Target, a Gnk2-homologous domain-containing protein from Asteraceae: MTRWCYYRWQMVVVAFMFMVFLTTPVTSQPQTNILITACSQANHTNLQNFYANLNSTFQDVRTQLSNNNTYFATAEQTRNSEAVYVMGQCRNYMSTMDCVACFDFADRVIRVCAGANGGRVVLDGCFLSFLSC

Starting binder, an antibody Fv: VH: EVQLVESGAEVKKPGSSVKVSCKASGGTFSDYEFSWVRQAPGQGLEWMGGIDLLTDTTNYAQKFQGRVTITADRSTSTVYMELSGLRSEDTAVYYCARASSPYSLLLYALWGRGTLVTVSS VL: QSVLTQPPSASGTPGQRVTISCSGSSSKGLSSFVYWYQQLPGTAPKLLIYRDNKRPSGVPDRFSGSKSGTSASLAISGLRSEDEADYYCATVYLRGLELVFGGGTKLTVL

Co-folded model of the target and the binder:
């Protein structure tokens, strides 16, 4: 059941990444222009488990992107039967510092989807998406 | 069960500053965004700014940039708003509000009753 | 000039359906989610609608929101005398993470 949810999310996320990252020009600053913000129609039913799993997975992705020459990261958390899947990506020309700064802004923006069981933010420098099942 | 209690009404002179407090009780504090919204007599609502305690970040409405400072004290579960360079048009009820859930931003389901700040010469 | 434009007043009779509009009037118009707040006289605002058309727990389903392009609407069906209040739309400027309110609509129940 949770793997089906993940596969659908992956397909949508990959399609949006390719459309936006391939067509967006490089800019010197800011690399946090918002291109797309989307929230799922369905809302969460168990907010505490969701927030715990979401915070854990976002921190995991952030930690991976903080490593040298890492531009793509995924994380999942399935504790308490509330699966959360997160993907983050930076453009491959960004420094580690700029990638993490872009991710941190995307993290703040995606929180306008509060209540939704999925969301995605596309900035000109990075991409962040989550899905909860 | 969760309540926001603002500090008492104040009367201030033009050119001075005011610092209003908002104490949160009956719930978790550290994972929420808190904001300040004011309303001048007979006027509409104005969002002034917020502090997101999950990420320790602040955002201010452009109108108040440079005049407003929002801070928090986690040990007392209290959020503060300081507005400087007061003018008569700053006379308003100042509301404290909290985000509806720890994950949300800019969505306020919990409000204090407001506190009146009067600026008069 | 407000970024969000609402009519200053609206009215209806009990049982009617009333709509209150909210439209973007500049480049910072309704490019993101719309929220609606109710403010009864002498009270703090109350959240009615979030993310265009979602109702928080405890808000009756006779309140509904919709958004199309740069315009949004709050609809109140089965109008009641206790619905007499000020109604504010709001939107998020995602770049600055700012909330912006419309000018408000005073609803009178005749």
């Amino acid at each position: 059941m949770t793997r089906w949810c993940y596969y659908r999310w992956q397909m949508v996320v990959v399609a949006f990444m390719f459309m936006v990252f391939l067509t967006t020009p490089v800019t010197s600053q800011p690399q946090t222009n918002i291109l797309i913000t989307a929230c799922s129609q369905a809302n969460h039913t168990n907010l505490q488990n969701f927030y715990a799993n979401l915070n854990s997975t976002f921190q995991d992705v952030r930690t991976q992107l903080s490593n040298n020459n890492t531009y793509f990261a995924t994380a999942e958390q399935t504790r308490n039967s509330e699966a959360v899947y997160v993907m983050g990506q930076c453009r491959n020309y960004m420094s580690t510092m700029d990638c993490v700064a872009c991710f941190d802004f995307a993290d703040r923006v995606i929180r306008v989807c509060a209540g939704a069981n999925g969301g995605r933010v596309v900035l000109d420098g990075c991409f962040l998406s989550f899905l909860s099942c | 069960e969760v309540q926001l209690v603002e500090s008492g009404a104040e009367v201030k002179k033009p050119g001075s500053s005011v610092k209003v407090s908002c104490k949160a009780s009956g719930g978790t504090f550290s994972d929420y965004e808190f904001s300040w919204v004011r309303q001048a007599p007979g006027q509409g609502l104005e969002w002034m700014g917020g502090i997101d305690l999950l990420t320790d970040t602040t955002n201010y409405a452009q109108k108040f940039q440079g005049r407003v400072t929002i801070t928090a004290d986690r040990s007392t579960s209290t959020v503060y708003m300081e507005l400087s360079g007061l003018r008569s048009e700053d006379t308003a009820v100042y509301y404290c509000a909290r985000a509806s859930s720890p994950y949300s931003l800019l969505l306020y389901a919990l409000w204090g009753r407001g506190t009146l700040v009067t600026v008069s010469s | 000039q407000s970024v969000l434009t609402q009519p200053p007043s609206a009215s209806g009779t009990p049982g009617q359906r009333v709509t209150i509009s909210c439209s973007g009037s500049s480049s910072k118009g309704l490019s993101s989610f719309v929220y609606w707040y109710q403010q009864l006289p002498g009270t703090a605002p109350k959240l009615l609608i979030y993310r265009d058309n979602k109702r928080p727990s405890g808000v009756p389903d006779r309140f509904s929101g919709s958004k199309s392009g740069t315009s949004a609407s709050l609809a109140i069906s089965g109008l009641r005398s206790e619905d007499e209040a000020d109604y504010y739309c709001a939107t998020v400027y995602l770049r600055g993470l700012e909330l912006v309110f419309g000018g408000g609509t005073k609803l009178t129940v005749l």

Numbering runs sequentially along each chain, not by an antibody scheme. The target site includes helical residues Tyr51, Arg108 and Arg111, and the loop stretches Ser40 to His44 and Cys113 to Ala116. Every structure and binding effect here is computed, not measured. Each candidate is compared with its parent, the best design so far.

## Candidate 1

Heavy-chain S104E replaces a serine lying against target Ala114, and light-chain L97V shortens a leucine touching target Arg108 and Val109. Judged against the parent, the pair confers greatly diminished predicted binding. No reliable complex emerges, so contacts cannot explain the loss.

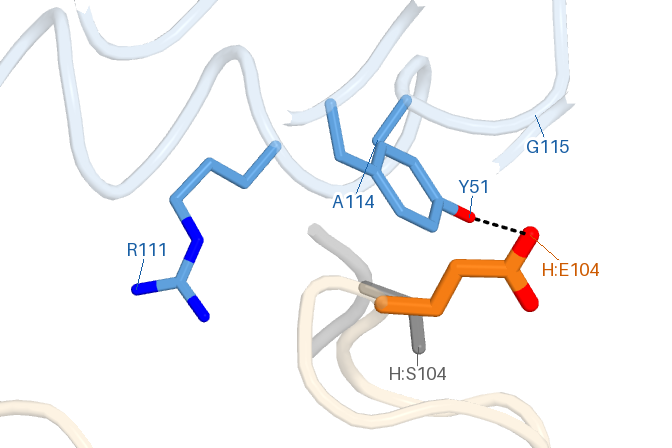
Heavy-chain S104E, with the old side chain gray, the new one orange, and target Tyr51, Arg111 and Ala114 blue. Here and below, any dashes link polar atoms that lie close in one sampled model; only those that persist from model to model count as bonds in the text.

## Candidate 2

Heavy-chain S101R replaces a hydrogen-bond partner of target Tyr51. Light-chain R51K alters an arginine bonded to target Asn43 and Ala114, and light-chain L97I reshapes the leucine on target Arg108 and Val109. Together they make the Fv bind far worse in prediction. Its placement is uncertain, leaving the cause unresolved.

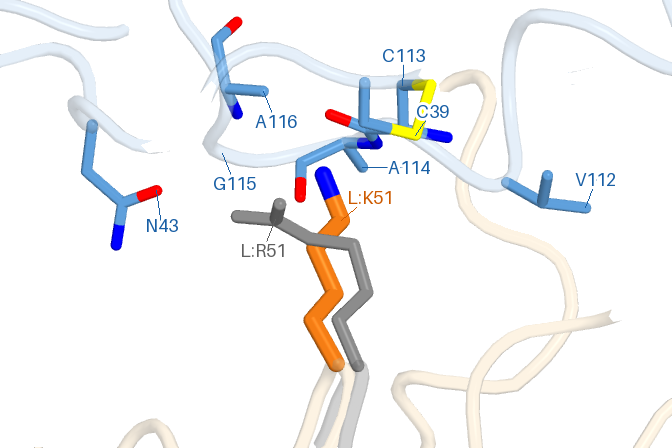
Light-chain R51K, overlaid on the parent's pose near target Asn43, Ala114 and Ala116.

## Candidate 3

Heavy-chain P102R replaces a proline resting on target Tyr51, and light-chain Y50L a framework tyrosine hydrogen-bonded to target Asn43. For this pair, predicted binding is lower. The arginine only grazes target Arg111, and the leucine makes no lasting contact. Losing either original interaction could account for the decline.

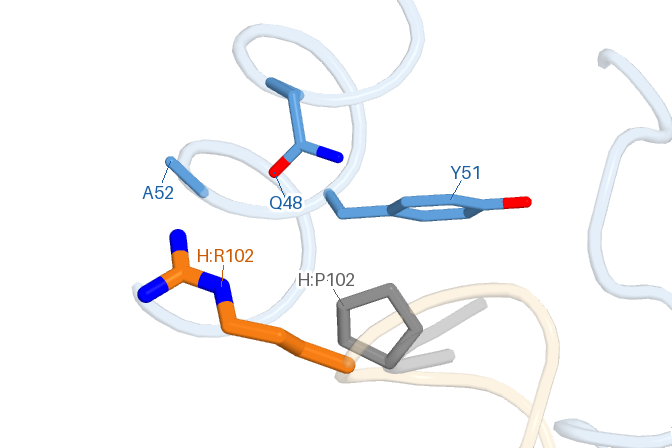
Heavy-chain P102R beside target Gln48, Tyr51 and Ala52.

## Candidate 4

Heavy-chain Y103I removes a ring touching target Tyr51, Leu54 and Arg111, while light-chain R95V removes an arginine hydrogen-bonded to target Thr32. These replacements are estimated to diminish binding sharply. With no dependable complex, neither can be singled out.

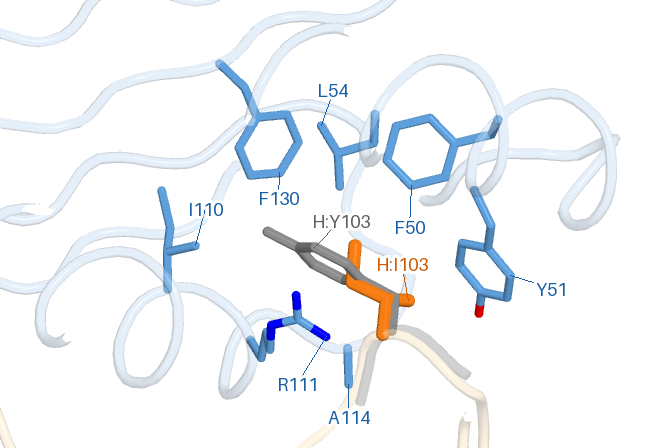
Heavy-chain Y103I among target Tyr51, Leu54 and Arg111.

## Candidate 5

Heavy-chain L54D replaces a leucine brushing target Asn55 and Arg111, and light-chain F33N a phenylalanine against target Cys39. For this variant, predicted affinity improves, and it becomes the parent.

The aspartate forms a salt bridge with target Arg111, and the asparagine hydrogen-bonds to the backbone of target Val112. Both trade a hydrophobic contact for a matched polar one, a plausible source of the gain, though their shares are unknown.

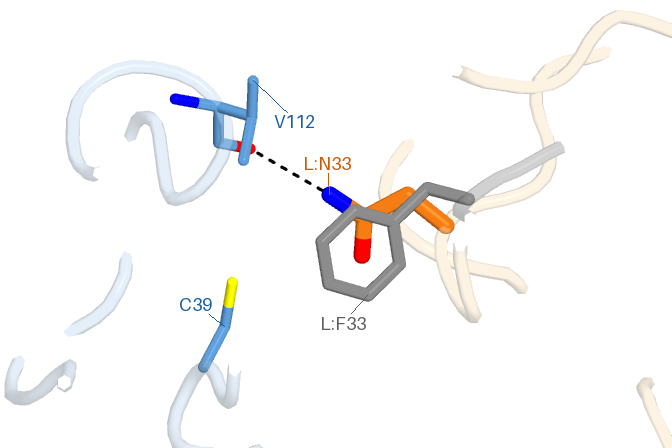
Light-chain F33N beside target Cys39 and Val112.

## Candidate 6

Light-chain R51M replaces the arginine that now hydrogen-bonds to target Asn43 and the backbones of Ser40, Gln41 and Ala114. Light-chain K54N shortens a lysine bonded to the backbone of target Gln41. The result is a much looser predicted binder than the parent.

Methionine nestles against target Cys39, Ala42, Cys113 and Ala116, and asparagine against target Ala42. Neither keeps the hydrogen bonds, suggesting that packing alone serves these loops poorly.

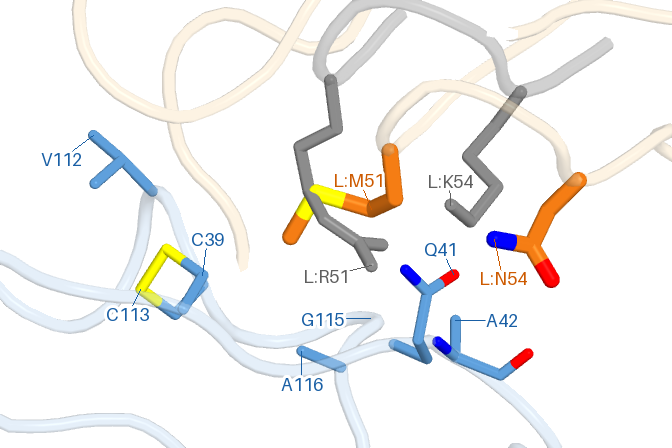
Light-chain R51M and K54N near target Cys39, Gln41, Ala42 and Ala116.

## Candidate 7

Light-chain Y50N and R51P replace both hydrogen-bond partners of target Asn43. Relative to the parent, they confer greatly reduced modelled binding. The asparagine finds no steady partner, and the proline merely skims target Asn43. Proline cannot donate hydrogen bonds, and the loss of the network across the target loops probably contributes.

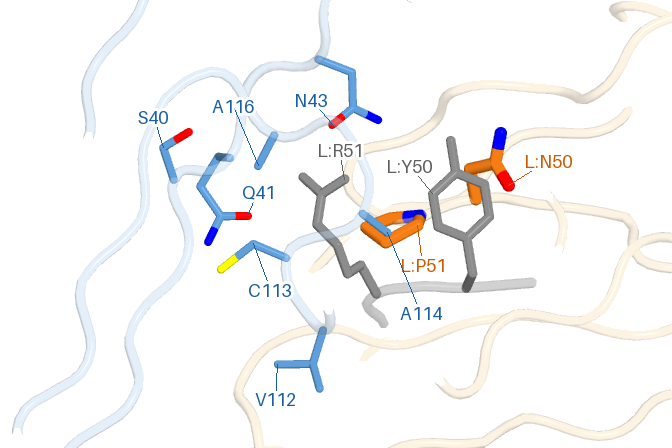
Light-chain Y50N and R51P near target Ser40, Gln41, Asn43 and Ala114.

## Candidate 8

Heavy-chain S30N changes a serine with no stable target contact, and heavy-chain S101Y enlarges the serine bonded to target Tyr51. They are predicted to make the Fv bind better, and both are carried forward.

Heavy-chain Asn30 remains unengaged, while the tyrosine lies against target His44, Leu47, Ala114 and Gly115, and its CDR-H3 neighbours gain packing too. That broader coverage is a likely explanation, although the tyrosine is not tested alone.

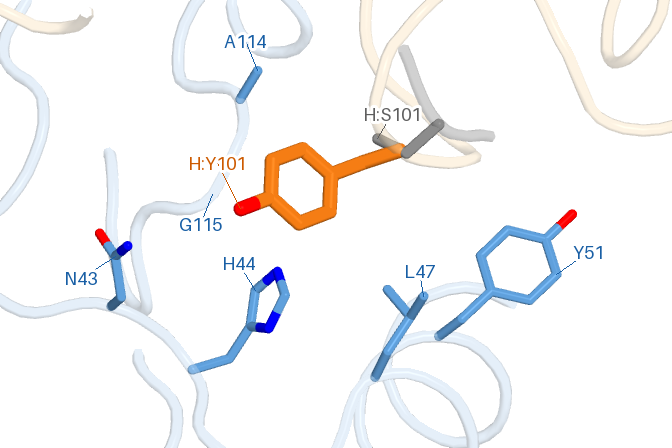
Heavy-chain S101Y among target His44, Leu47, Ala114 and Gly115.

## Candidate 9

Heavy-chain Y101H shrinks that new ring. Light-chain Y50K replaces the tyrosine bonded to target Asn43, and light-chain L94I a leucine lightly touching target Ile34, Thr37, Val109 and Val112. For this trio, computed binding is far lower. No trustworthy arrangement is available to show why.

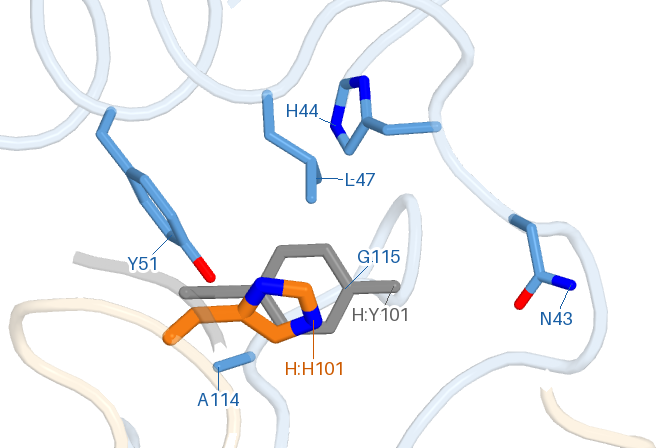
Heavy-chain Y101H near target His44, Leu47 and Ala114.

## Candidate 10

Heavy-chain D31F changes an aspartate without a steady target partner, and heavy-chain S104V the serine against target Ala114. They are estimated to leave binding about unchanged, so the parent stays.

The phenylalanine stays unengaged, while the valine touches target Tyr51 and Ala114. Added packing may be offset by losses elsewhere: heavy-chain Asp54 gives up its salt bridge, and heavy-chain Tyr101 leaves target His44 and Gly115.

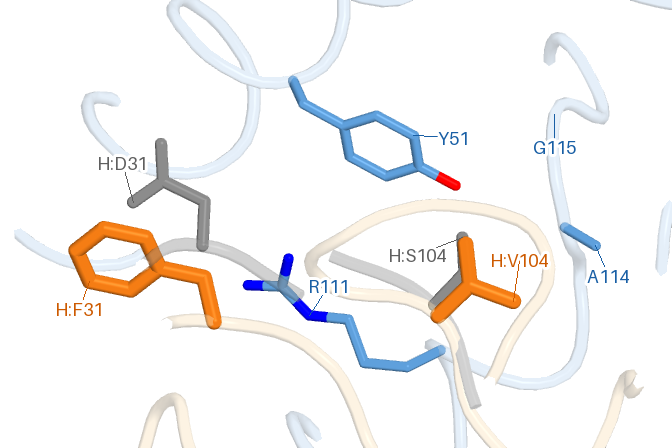
Heavy-chain S104V and D31F, shown with target Tyr51, Arg111 and Ala114.

## Candidate 11

Heavy-chain Y103K replaces a tyrosine that touches target Tyr51, Leu54, Phe58 and Arg111 and hydrogen-bonds to Asp107. Heavy-chain A99S and light-chain G29I change residues lacking stable target contacts. Predicted affinity improves, making this variant the parent.

The lysine lies along target Tyr51 and Asn55 and hydrogen-bonds to the latter, which suits a hydrocarbon stem with a polar tip. Heavy-chain Asn59 also gains a bond to target Arg108. The other replacements still make no steady contact but could help indirectly by shaping their loops.

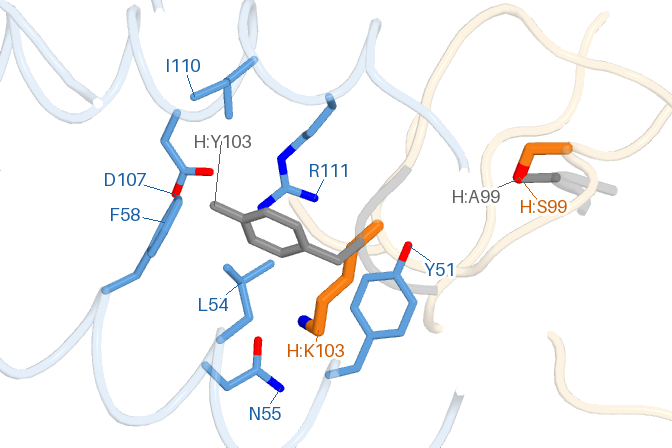
Heavy-chain Y103K and A99S, shown with target Tyr51, Asn55 and Asp107.

## Candidate 12

Heavy-chain T55S trims a threonine grazing target Arg111, and heavy-chain K103Y returns the lysine on target Tyr51 and Asn55 to tyrosine. The result is predicted to be about as tight a binder as the parent, which is retained.

The serine brushes target Arg108, and the tyrosine touches target Tyr51. Heavy-chain Asp52 and Asp54 lose their salt bridges to target Arg111, and the contacts do not explain why this costs so little. Lysine alone may therefore not account for the previous gain.

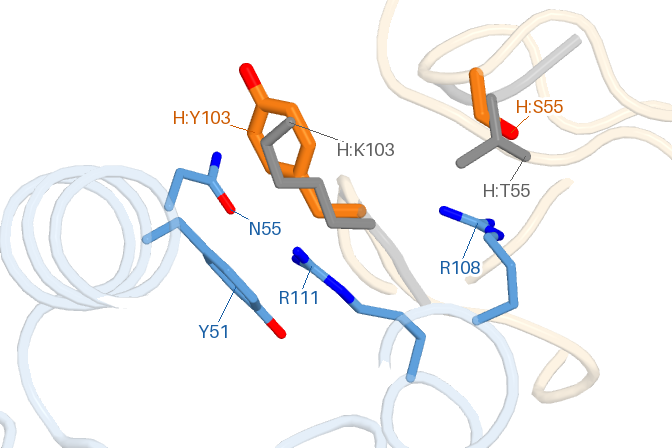
Heavy-chain K103Y and T55S, shown with target Tyr51, Asn55, Arg108 and Arg111.

## Candidate 13

Heavy-chain D54E lengthens an acid paired with target Arg111, heavy-chain T57M replaces a threonine on target Arg108, and light-chain Y50R replaces the tyrosine bonded to target Asn43. Against the parent, they confer much weaker predicted binding.

Glutamate keeps the salt bridge and methionine the packing, but the arginine only skims target Asn43, Ala114 and Gly115. The missing hydrogen bond may matter, as may lost CDR-H3 contacts with target His44 and Tyr51.

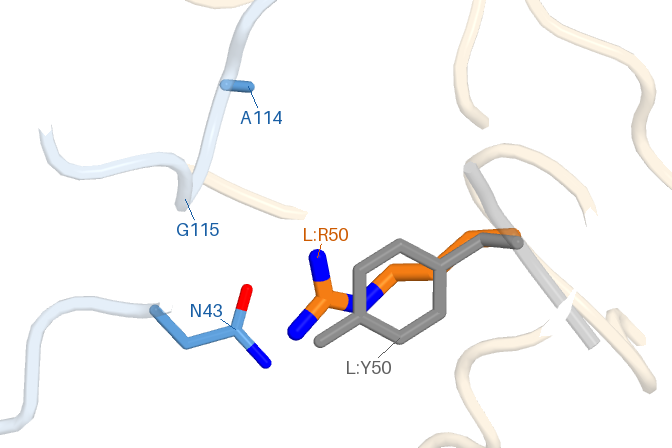
Light-chain Y50R near target Asn43, Ala114 and Gly115.

## Candidate 14

Heavy-chain Y101P, K103P and L105D replace the tyrosine on target His44, Ala114 and Gly115, the lysine on target Tyr51 and Asn55, and a leucine on target Arg111. They are expected to make the Fv bind far worse. No convincing complex is obtained; the prolines might distort CDR-H3, but that is conjecture.

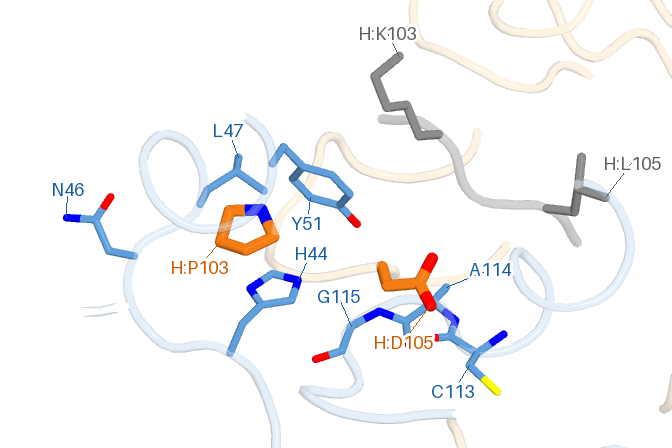
Heavy-chain K103P and L105D, overlaid on the parent's pose with target His44, Leu47, Tyr51 and Ala114.

## Candidate 15

Heavy-chain T57P replaces the threonine on target Arg108, and light-chain R51L the arginine bonded to both target loops. For this pair, modelled binding is much lower. Proline preserves the packing, whereas leucine rests on target Gly115 and Ala116 without hydrogen bonds. As with methionine, a hydrophobic side chain seems a poor substitute for this arginine.

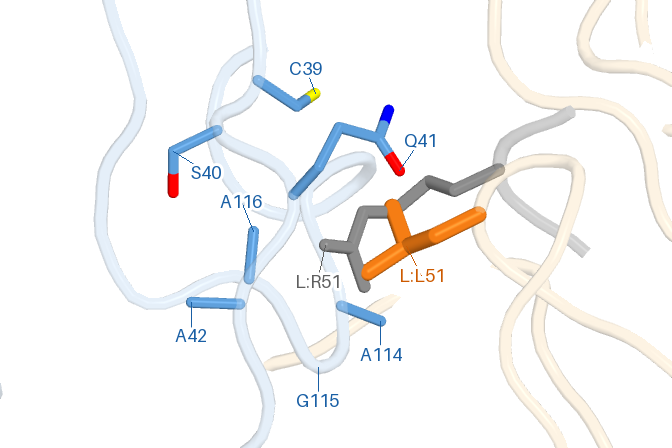
Light-chain R51L near target Ser40, Gln41, Gly115 and Ala116.

## The resulting design

Candidate 11 is the best overall, predicted to bind far better than the start. It carries heavy-chain S30N, L54D, A99S, S101Y and Y103K, with light-chain G29I and F33N.

Its sequence: VH: EVQLVESGAEVKKPGSSVKVSCKASGGTFNDYEFSWVRQAPGQGLEWMGGIDLDTDTTNYAQKFQGRVTITADRSTSTVYMELSGLRSEDTAVYYCARSSYPKSLLLYALWGRGTLVTVSS VL: QSVLTQPPSASGTPGQRVTISCSGSSSKILSSNVYWYQQLPGTAPKLLIYRDNKRPSGVPDRFSGSKSGTSASLAISGLRSEDEADYYCATVYLRGLELVFGGGTKLTVL

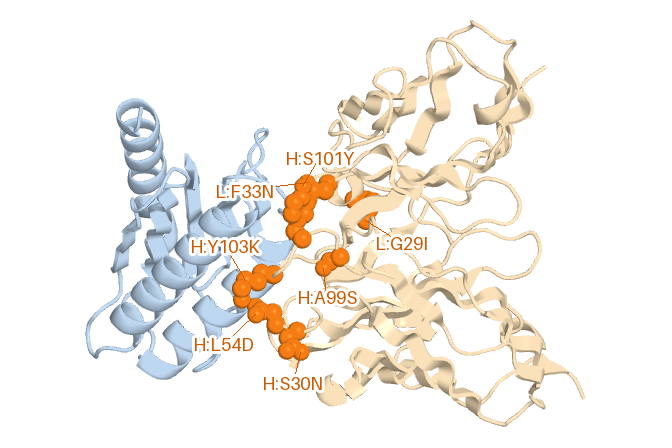
The whole final complex, with the target pale blue, the binder pale orange and side chains that differ from the start as orange spheres.

## What this target wants

At the target loops, the predictions favor hydrogen-bond donors: light-chain Arg51 spanning both backbones, light-chain Tyr50 on target Asn43, and light-chain Lys54 on target Gln41. Nearby, light-chain Asn33 meets the backbone of target Val112.

On the heavy chain, they favor a broad ring in Tyr101, compact Pro102 against target Tyr51, lysine or tyrosine at 103, a small uncharged residue at 104, and hydrophobic Leu105. Heavy-chain Thr57 and Asn59 meet target Arg108, while acids at heavy-chain 52 and 54 complement target Arg111, although their salt bridges appear dispensable in some variants.

The predictions argue against replacing light-chain Tyr50 or Arg51, and against adding prolines or acids to the contacting stretch of CDR-H3. Those replacements always come with others, so each warning is an inference from combined changes.